Shaping a Minibinder to an RVP_2 Domain

The binder covers a surface of exposed strand edges, a short helix and a serine-rich loop on an RVP_2 domain-containing protein from Cephalotus follicularis. All structures here are models, and the effects on binding are estimates that no experiment has tested.

Target sequence, possibly a single domain of the protein: MRVHGTIGHCQVILLIDSSSTHNFFNNKVVENSGLSPNSEGSFEVAIANGEKLSSSGLYDGVCIMLQGVPMVVDFYLLPLGGYDAVLGAQWLRTLGPILWEFSKLQMSFSTCGSNVVLQGMHRPENRL

Starting binder, 63 residues: GYEDPDLIPEDAAYLAYFEQDKNGNWYILMINVETGKEYLIDIEKDYKIFSKFFGFPFFKIIN

Predicted structure:
């Protein structure tokens, strides 16, 4: 499920991906946001086909905005295609119970005393 | 008991709980809100099931 949001002041498309262990974002987001890494180095990342990639930095405590809801998450730098960031299980496991309505492309949860509904993007190959 | 996670319907509504076992492994309990059927999904082992809902890719920090 892809959602619109903001990392820093940068408008982004985030993939909600419970199959990813952590959160990741593209170098374009870092360049446009002026973020500095908290830990420089090489982090090994496995992908679905068994290949390994290298992440060159961990950025912790990153402020994001998901459809009007502010959050703080950690990101590993990774080259991504088709989206700007991934929100994985590291984030999802902090939300408590989640109502996923996949027919509506919606997910609902409570955070910081607020009820949140995220609306996923409809991405037909031909727009209407 | 838990249903076969390979048979999880794609266009349904689920109540999802992230749970950790005693060994530190993470699971998702997915409860179909209409049928009450329960699916226990291992985040690291059953990642292909999530491609039905979220698509690829899968990314795992391994050190």
């Amino acid at each position: 499920m892809r959602v619109h949001g903001t990392i820093g002041h940068c408008q982004v498309i985030l993939l909600i991906d419970s199959s990813s262990t952590h959160n990741f974002f593209n170098n374009k987001v870092v360049e446009n946001s002026g973020l500095s890494p908290n830990s420089e180095g090489s982090f090994e990342v496995a992908i679905a086909n068994g290949e390994k990639l290298s992440s060159s930095g961990l950025y912790d405590g990153v402020c994001i905005m998901l459809q009007g809801v502010p959050m703080v998450v950690d990101f590993y730098l990774l080259p991504l295609g088709g989206y700007d960031a991934v929100l994985g299980a590291q984030w999802l496991r902090t939300l408590g119970p989640i109502l996923w309505e996949f027919s509506k492309l919606q997910m609902s949860f409570s955070t910081c005393g607020s009820n949140v509904v995220l609306q996923g993007m409809h991405r037909p190959e031909n727009r209407l | 008991g838990y249903e076969d996670p390979d048979l999880i319907p794609e266009d349904a509504a689920y109540l999802a709980y992230f749970e950790q076992d005693k060994n530190g492994n993470w699971y998702i309990l997915m409860i179909n809100v209409e049928t009450g059927k329960e699916y226990l999904i291992d985040i690291e082992k059953d990642y292909k099931i999530f491609s039905k809902f979220f698509g690829f890719p899968f990314f795992k920090i391994i050190n």

The binder's first strand pairs with the backbone of target I98 and W100, while its C-terminal loop runs along target S19 to H22 and E44 to A48. Each mutant is compared with the parent sequence, the best design up to that point. Residues belong to the binder unless marked as the target's.

1. Looking at L15K, the predicted binding verdict is neutral. In the first strand, leucine only grazes target P97, I98 and L99, and lysine stays similarly loose beside the last two. So peripheral a position appears to tolerate a charge. The parent sequence is unchanged.

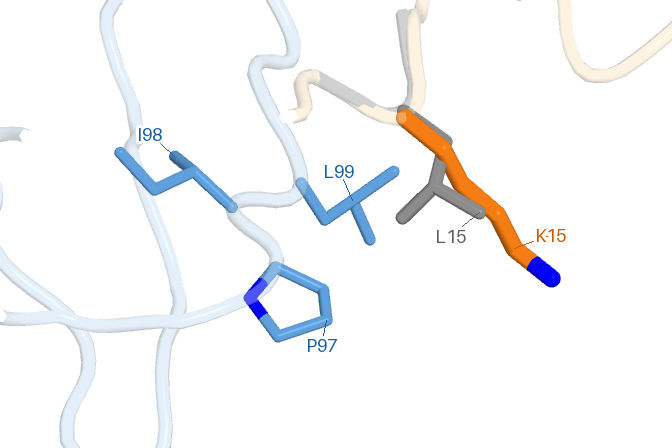
L15K beside target P97, I98 and L99, with the old side chain gray, the new one orange and target residues blue. Throughout, dashed lines are the polar contacts of just the one model drawn; some don't hold up in repeat predictions, and the text doesn't count them.

2. After W26F, the predicted affinity for the target is about the same. Tryptophan in the second strand rests against target R93, and the smaller phenylalanine meets target T21, A89 and Q90 as well. Either ring seems adequate here, and W26 stays.

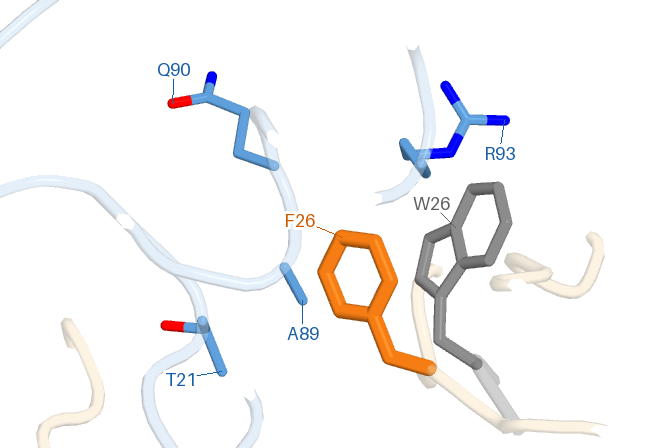
W26F with target T21, A89, Q90 and R93.

3. For A16M+F58A+F59Y, modeled affinity is similar to that of the parent sequence. M16 adds side-chain contact with target I98, while in the loop A58 gives up phenylalanine's packing against target I47 and A48. Y59 remains in the hydrophobic pocket around target F24, L78 and V86 and adds a hydrogen bond to target Y83. Gains and losses may cancel, and none of the mutations is kept.

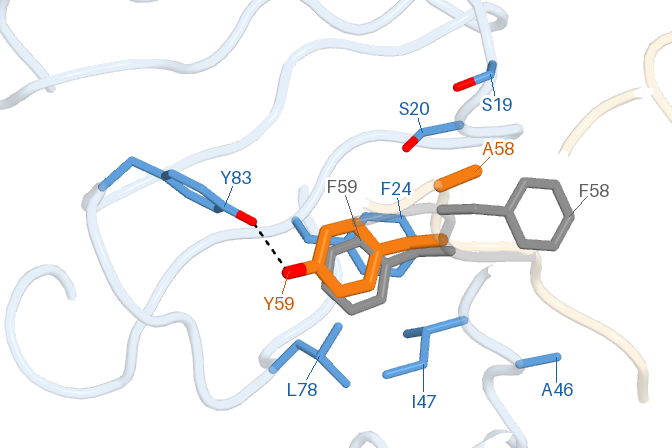
F59Y and F58A with target S19, S20, F24, I47, L78 and Y83.

4. With F54A+K60L, the computed verdict is neutral. Shortening loop residue 54 removes its packing against target M1, W100 and F102, at surprisingly little apparent cost. L60, like lysine, lies against target T21 and bonds through its backbone to target A46, an interaction that needs no charge. The parent sequence stands.

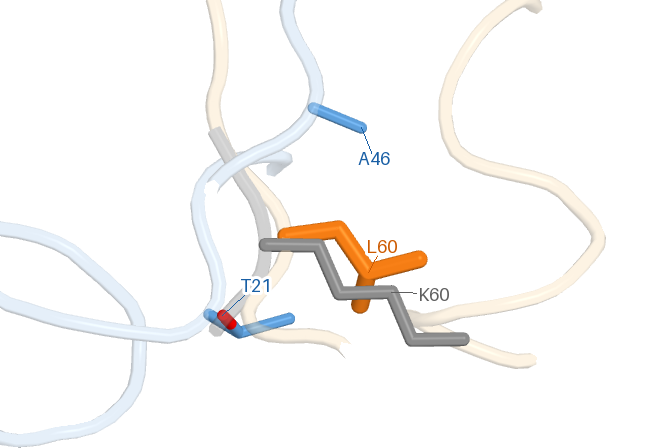
K60L with target T21 and A46.

5. After F18Y, the predicted affinity is higher. Phenylalanine in the first strand sits among target A89, L92, R93, I98 and W100. Tyrosine still lies against target L92, R93 and I98, and now hydrogen-bonds to target S18 and W100. Its hydroxyl probably satisfies polar groups at the edge of an otherwise greasy site. This mutant becomes the parent sequence.

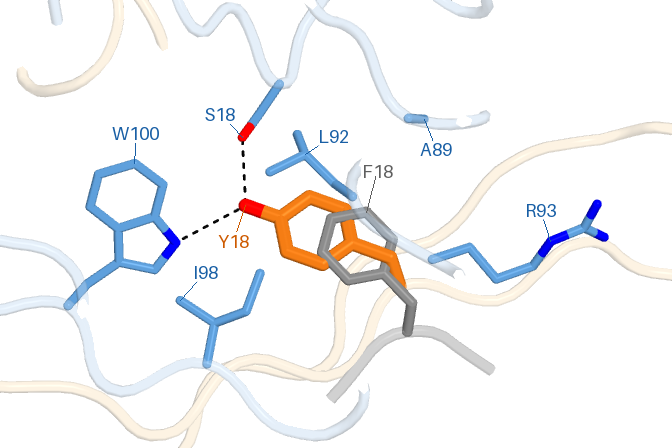
F18Y among target S18, A89, L92, R93, I98 and W100.

6. Mutant A13M+F54M has lower predicted affinity than the parent sequence. M13 reaches from the first strand to target L99 and E101, where alanine makes only glancing contact. M54 keeps target F102 but trades target S18 for W100. These contacts do not explain the decline, and both mutations are dropped.

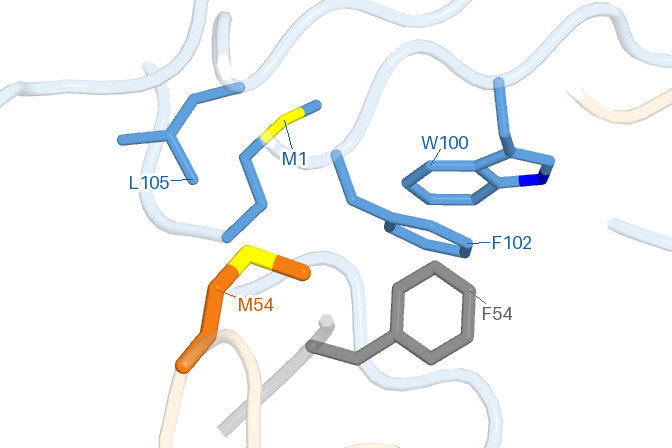
F54M near target M1, W100, F102 and L105, with the old binder superimposed on the new pose.

7. Looking at Y18L+F58N, the predicted verdict is strongly unfavorable. Leucine touches target A89 and L92 but cannot form tyrosine's hydrogen bonds, and it loses target R93 and I98. N58 no longer meets target I47. Position 18 is the likelier cause, since alanine at 58 was tolerated in mutant 3, but the pair does not separate the effects. Neither is kept.

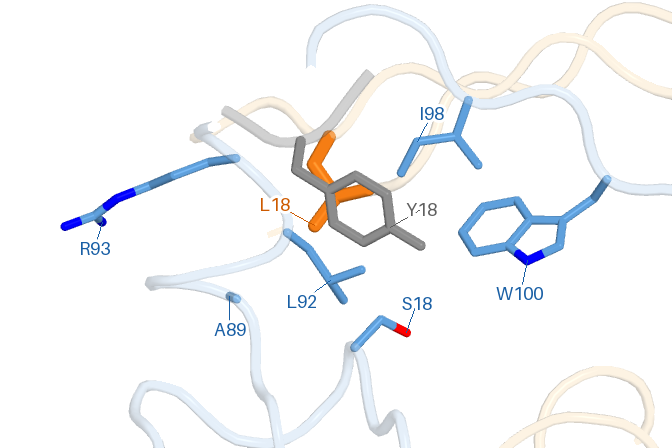
Y18L among target S18, A89, L92, R93, I98 and W100.

8. After E19D, the modeled affinity is higher. Glutamate in the first strand has no lasting target contact, whereas aspartate forms a salt bridge with target R93. The charge is identical, so the shorter, less flexible side chain probably places it better. D19 joins Y18 in the parent sequence.

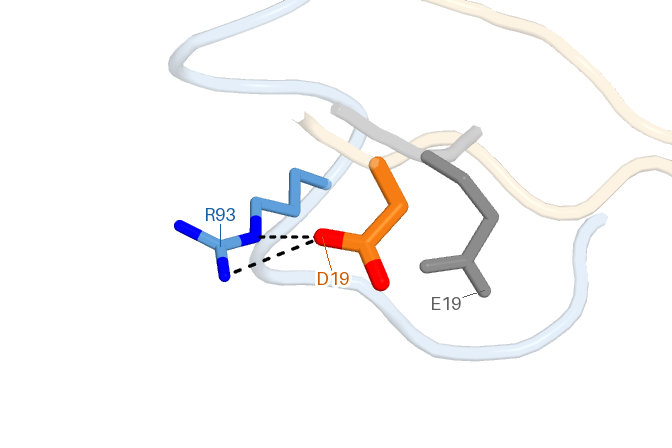
E19D with target R93.

9. For P57Q, predicted affinity is similar to that of the parent sequence. Proline in the loop lies against target L15 and D17. Glutamine meets target L15 and Y83, and its backbone hydrogen-bonds to target D17, S19 and S20. Neighboring contacts also shift, with no net benefit, so proline remains.

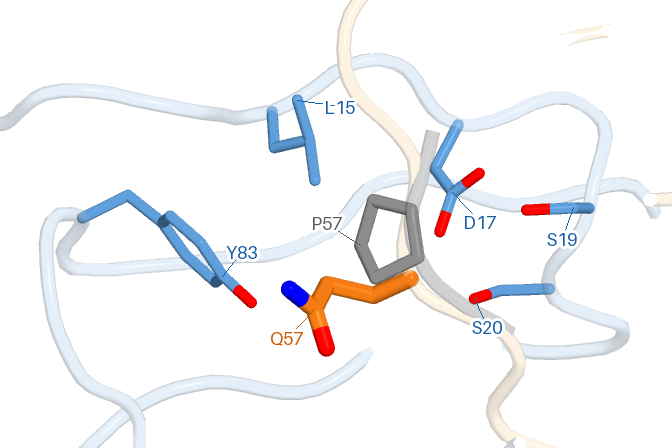
P57Q with target L15, D17, S19, S20 and Y83.

10. With E10A+L15H, the computed verdict is favorable. Loop residue 10 only brushes target F102 in either form. H15 gives up leucine's contact with target P97 and lies loosely near target I98 and L99, while A13 settles against target E101. These small changes offer no clear explanation, but both mutations enter the parent sequence.

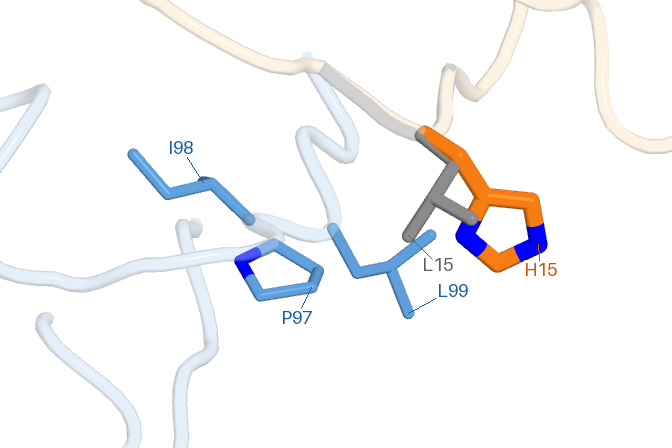
L15H beside target P97, I98 and L99.

11. After P57A+F58H+I61L, the predicted affinity is higher. A57 loses proline's packing and moves its backbone hydrogen bond from target S19 to D17. Where phenylalanine lay against target A46 and I47, H58 meets target S19 and A48, bonds through its backbone to target D17, S19 and S20, and bonds through its side chain to the backbone of target S19. L61 loses target F24 but gains a backbone bond to target T21. A better polar match to the serine-rich loop is plausible, though no single mutation can be credited. All three are carried forward.

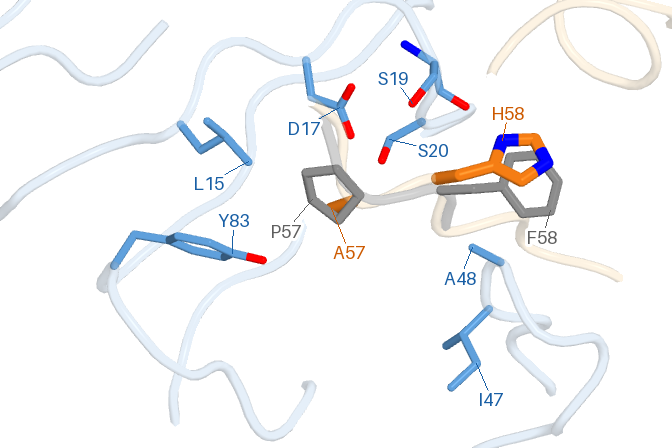
F58H and P57A with target D17, S19, S20, I47 and A48.

12. Mutant A12V resembles the parent sequence in predicted affinity. Just before the first strand, both alanine and valine merely skim target W100 and F102. The added bulk seems to find nothing to fill, and A12 stays.

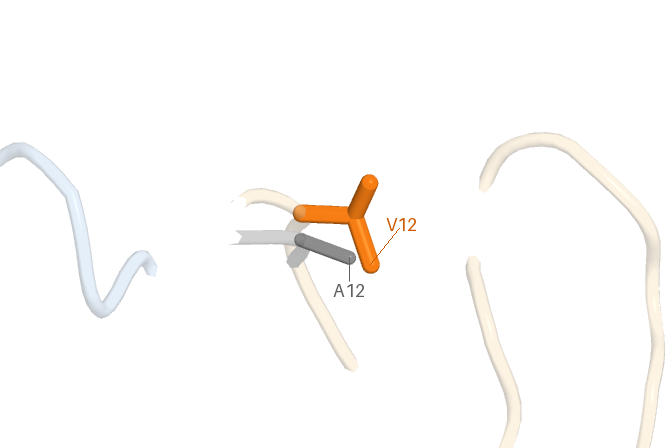
A12V, with no target residue near enough to be drawn.

13. Looking at I62V, the predicted verdict is neutral. Near the C-terminus, valine loses isoleucine's contacts with target A46 and K52 but keeps both the packing and the backbone pairing with target E44. That pairing may matter more than side-chain reach. I62 is retained.

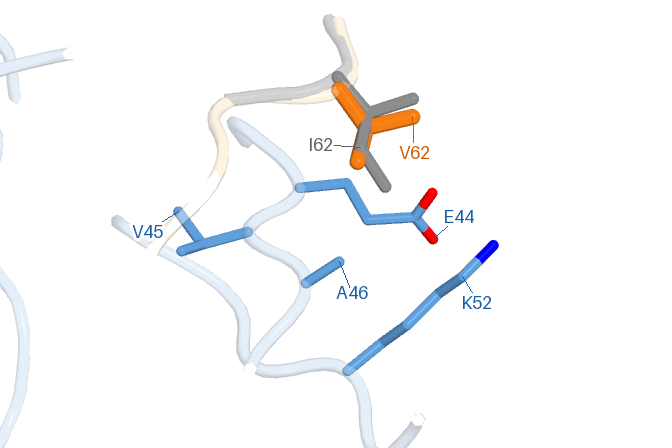
I62V with target E44, V45, A46 and K52.

14. After I43L+F53L+A57M, the modeled affinity is lower. In the helix, L43 touches target S18 as well as S19. L53 still meets target F102, though without an aromatic ring, and M57 adds target L15 and Y83. The extra contacts leave the decline unexplained, and the parent sequence stands.

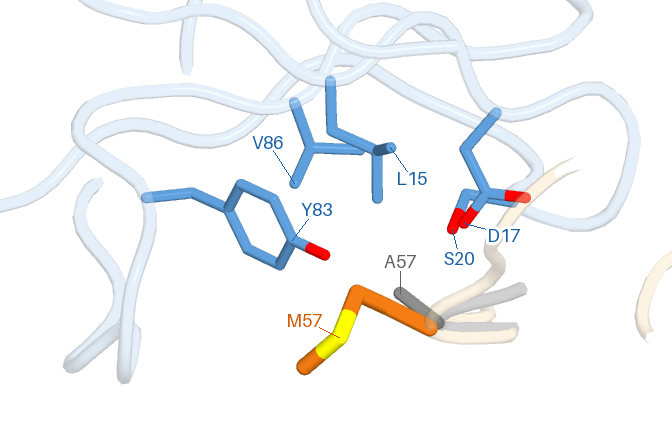
A57M with target L15, D17, S20, Y83 and V86.

15. For F50A, predicted affinity is far below that of the parent sequence. Phenylalanine projects from the helix against target S18. Alanine touches target S19 instead, and nearby Y47 loses its hydrogen bond to the backbone of target A48. The large ring may brace the helix against the target and support the binder's own core. F50 stays.

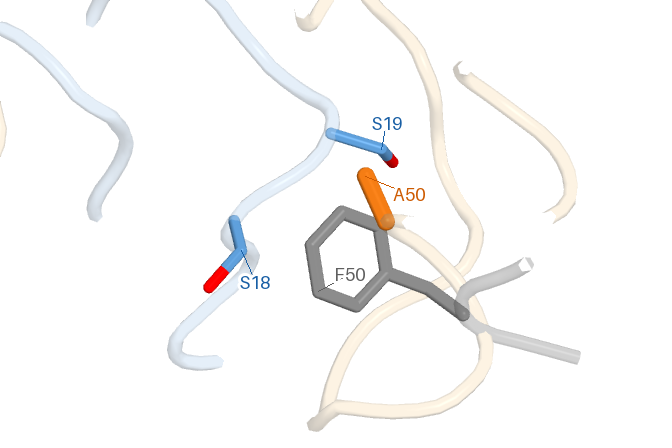
F50A with target S18 and S19.

16. With A16I+F54W, the computed verdict is strongly unfavorable. I16 adds contact with target W100 and F102, while W54 loses phenylalanine's contact with target W100. Elsewhere, Y18 loses its bond to target W100, D19 its salt bridge, and H58 its backbone bond to target S20. Two larger side chains on one patch may displace these polar interactions. Both are discarded.

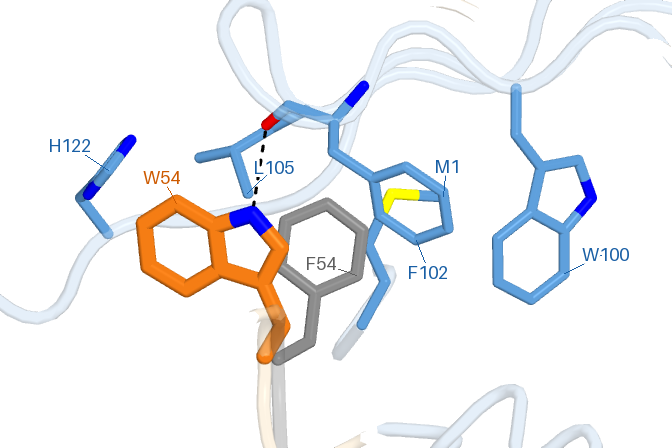
F54W with target M1, W100, F102, L105 and H122.

17. After Y18D, the predicted affinity is much lower. Aspartate keeps a hydrogen bond to target S18 and contact with target L92, but loses target R93, I98 and W100. It also brings a charge into largely nonpolar surroundings. Together with the phenylalanine and leucine results, this suggests that the site prefers a ring and a hydroxyl combined. Y18 remains.

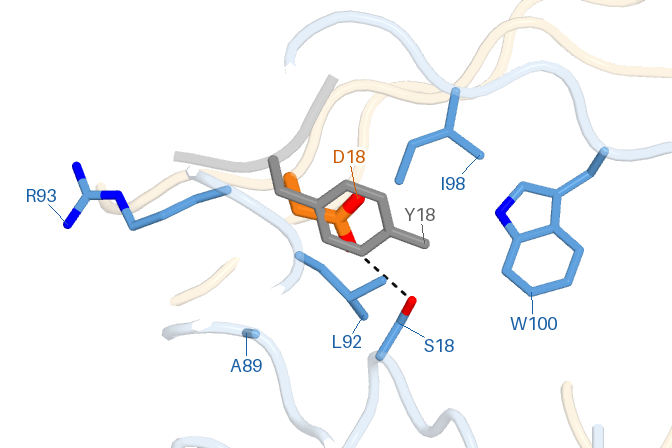
Y18D among target S18, A89, L92, R93, I98 and W100.

18. Mutant A13I+A16F+K60F has lower predicted affinity than the parent sequence. I13 adds target L99, and F60 reproduces lysine's contacts. F16 reaches target W100 and F102, while M30 loses target F102 and F54 loses target L105. The new ring may compete with its neighbors for space, although its effect is not isolated. None of these mutations is kept.

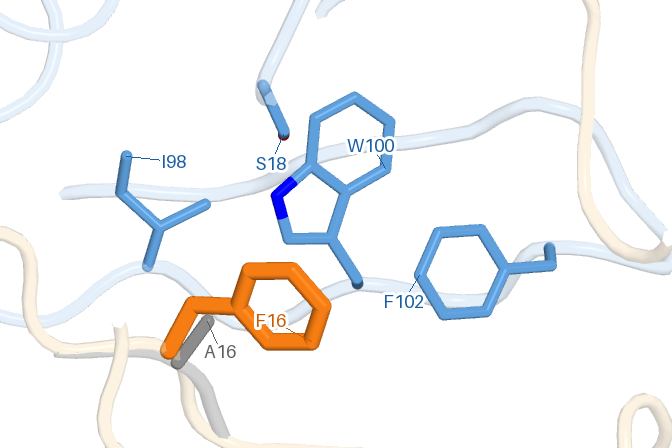
A16F with target S18, I98, W100 and F102.

The best design is mutant 11, which carries E10A+L15H+F18Y+E19D+P57A+F58H+I61L. It is predicted to bind far better than the starting binder, and its interface is modeled with confidence.

Final sequence: GYEDPDLIPADAAYHAYYDQDKNGNWYILMINVETGKEYLIDIEKDYKIFSKFFGFAHFKLIN

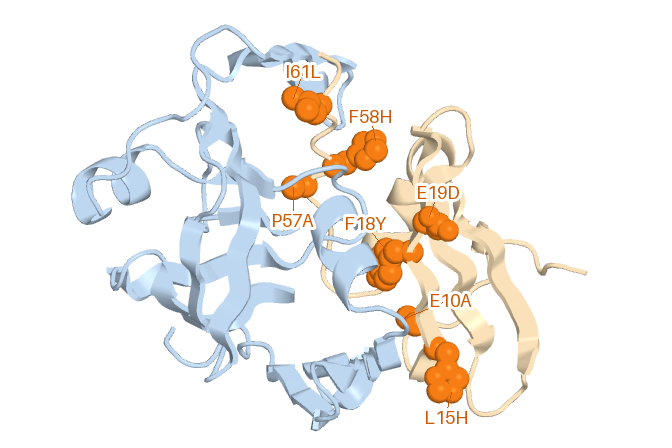
The final complex, with the target pale blue, the binder pale orange and side chains that differ from the start as orange spheres.

The predictions favor a binder that pairs its backbone with the target in two regions: Y14 and A16 with target W100 and I98, and residues 59, 60 and 62 with target T21, A46 and E44. The clearest side-chain preferences are tyrosine at 18, spanning the hydrophobic site to reach target S18 and W100, a short acid at 19 for target R93, and a large ring at 50. An aromatic residue at 59 fills the pocket around target F24, and A57, H58 and L61 are favored as a set along the target loop from D17 to H22. Positions 12, 15, 26 and 62 appear more permissive.

The models argue against shrinking residue 50 or giving up the ring at 18. They also suggest caution with added bulk around target W100 and F102: mutants that enlarge 13 or replace F54 with methionine or tryptophan all decline, though always with several mutations at once, and methionine at 16 is tolerated where combinations containing isoleucine or phenylalanine are not. On this surface, well-placed polar groups supported by aromatic packing are predicted to help more than additional hydrophobic contact.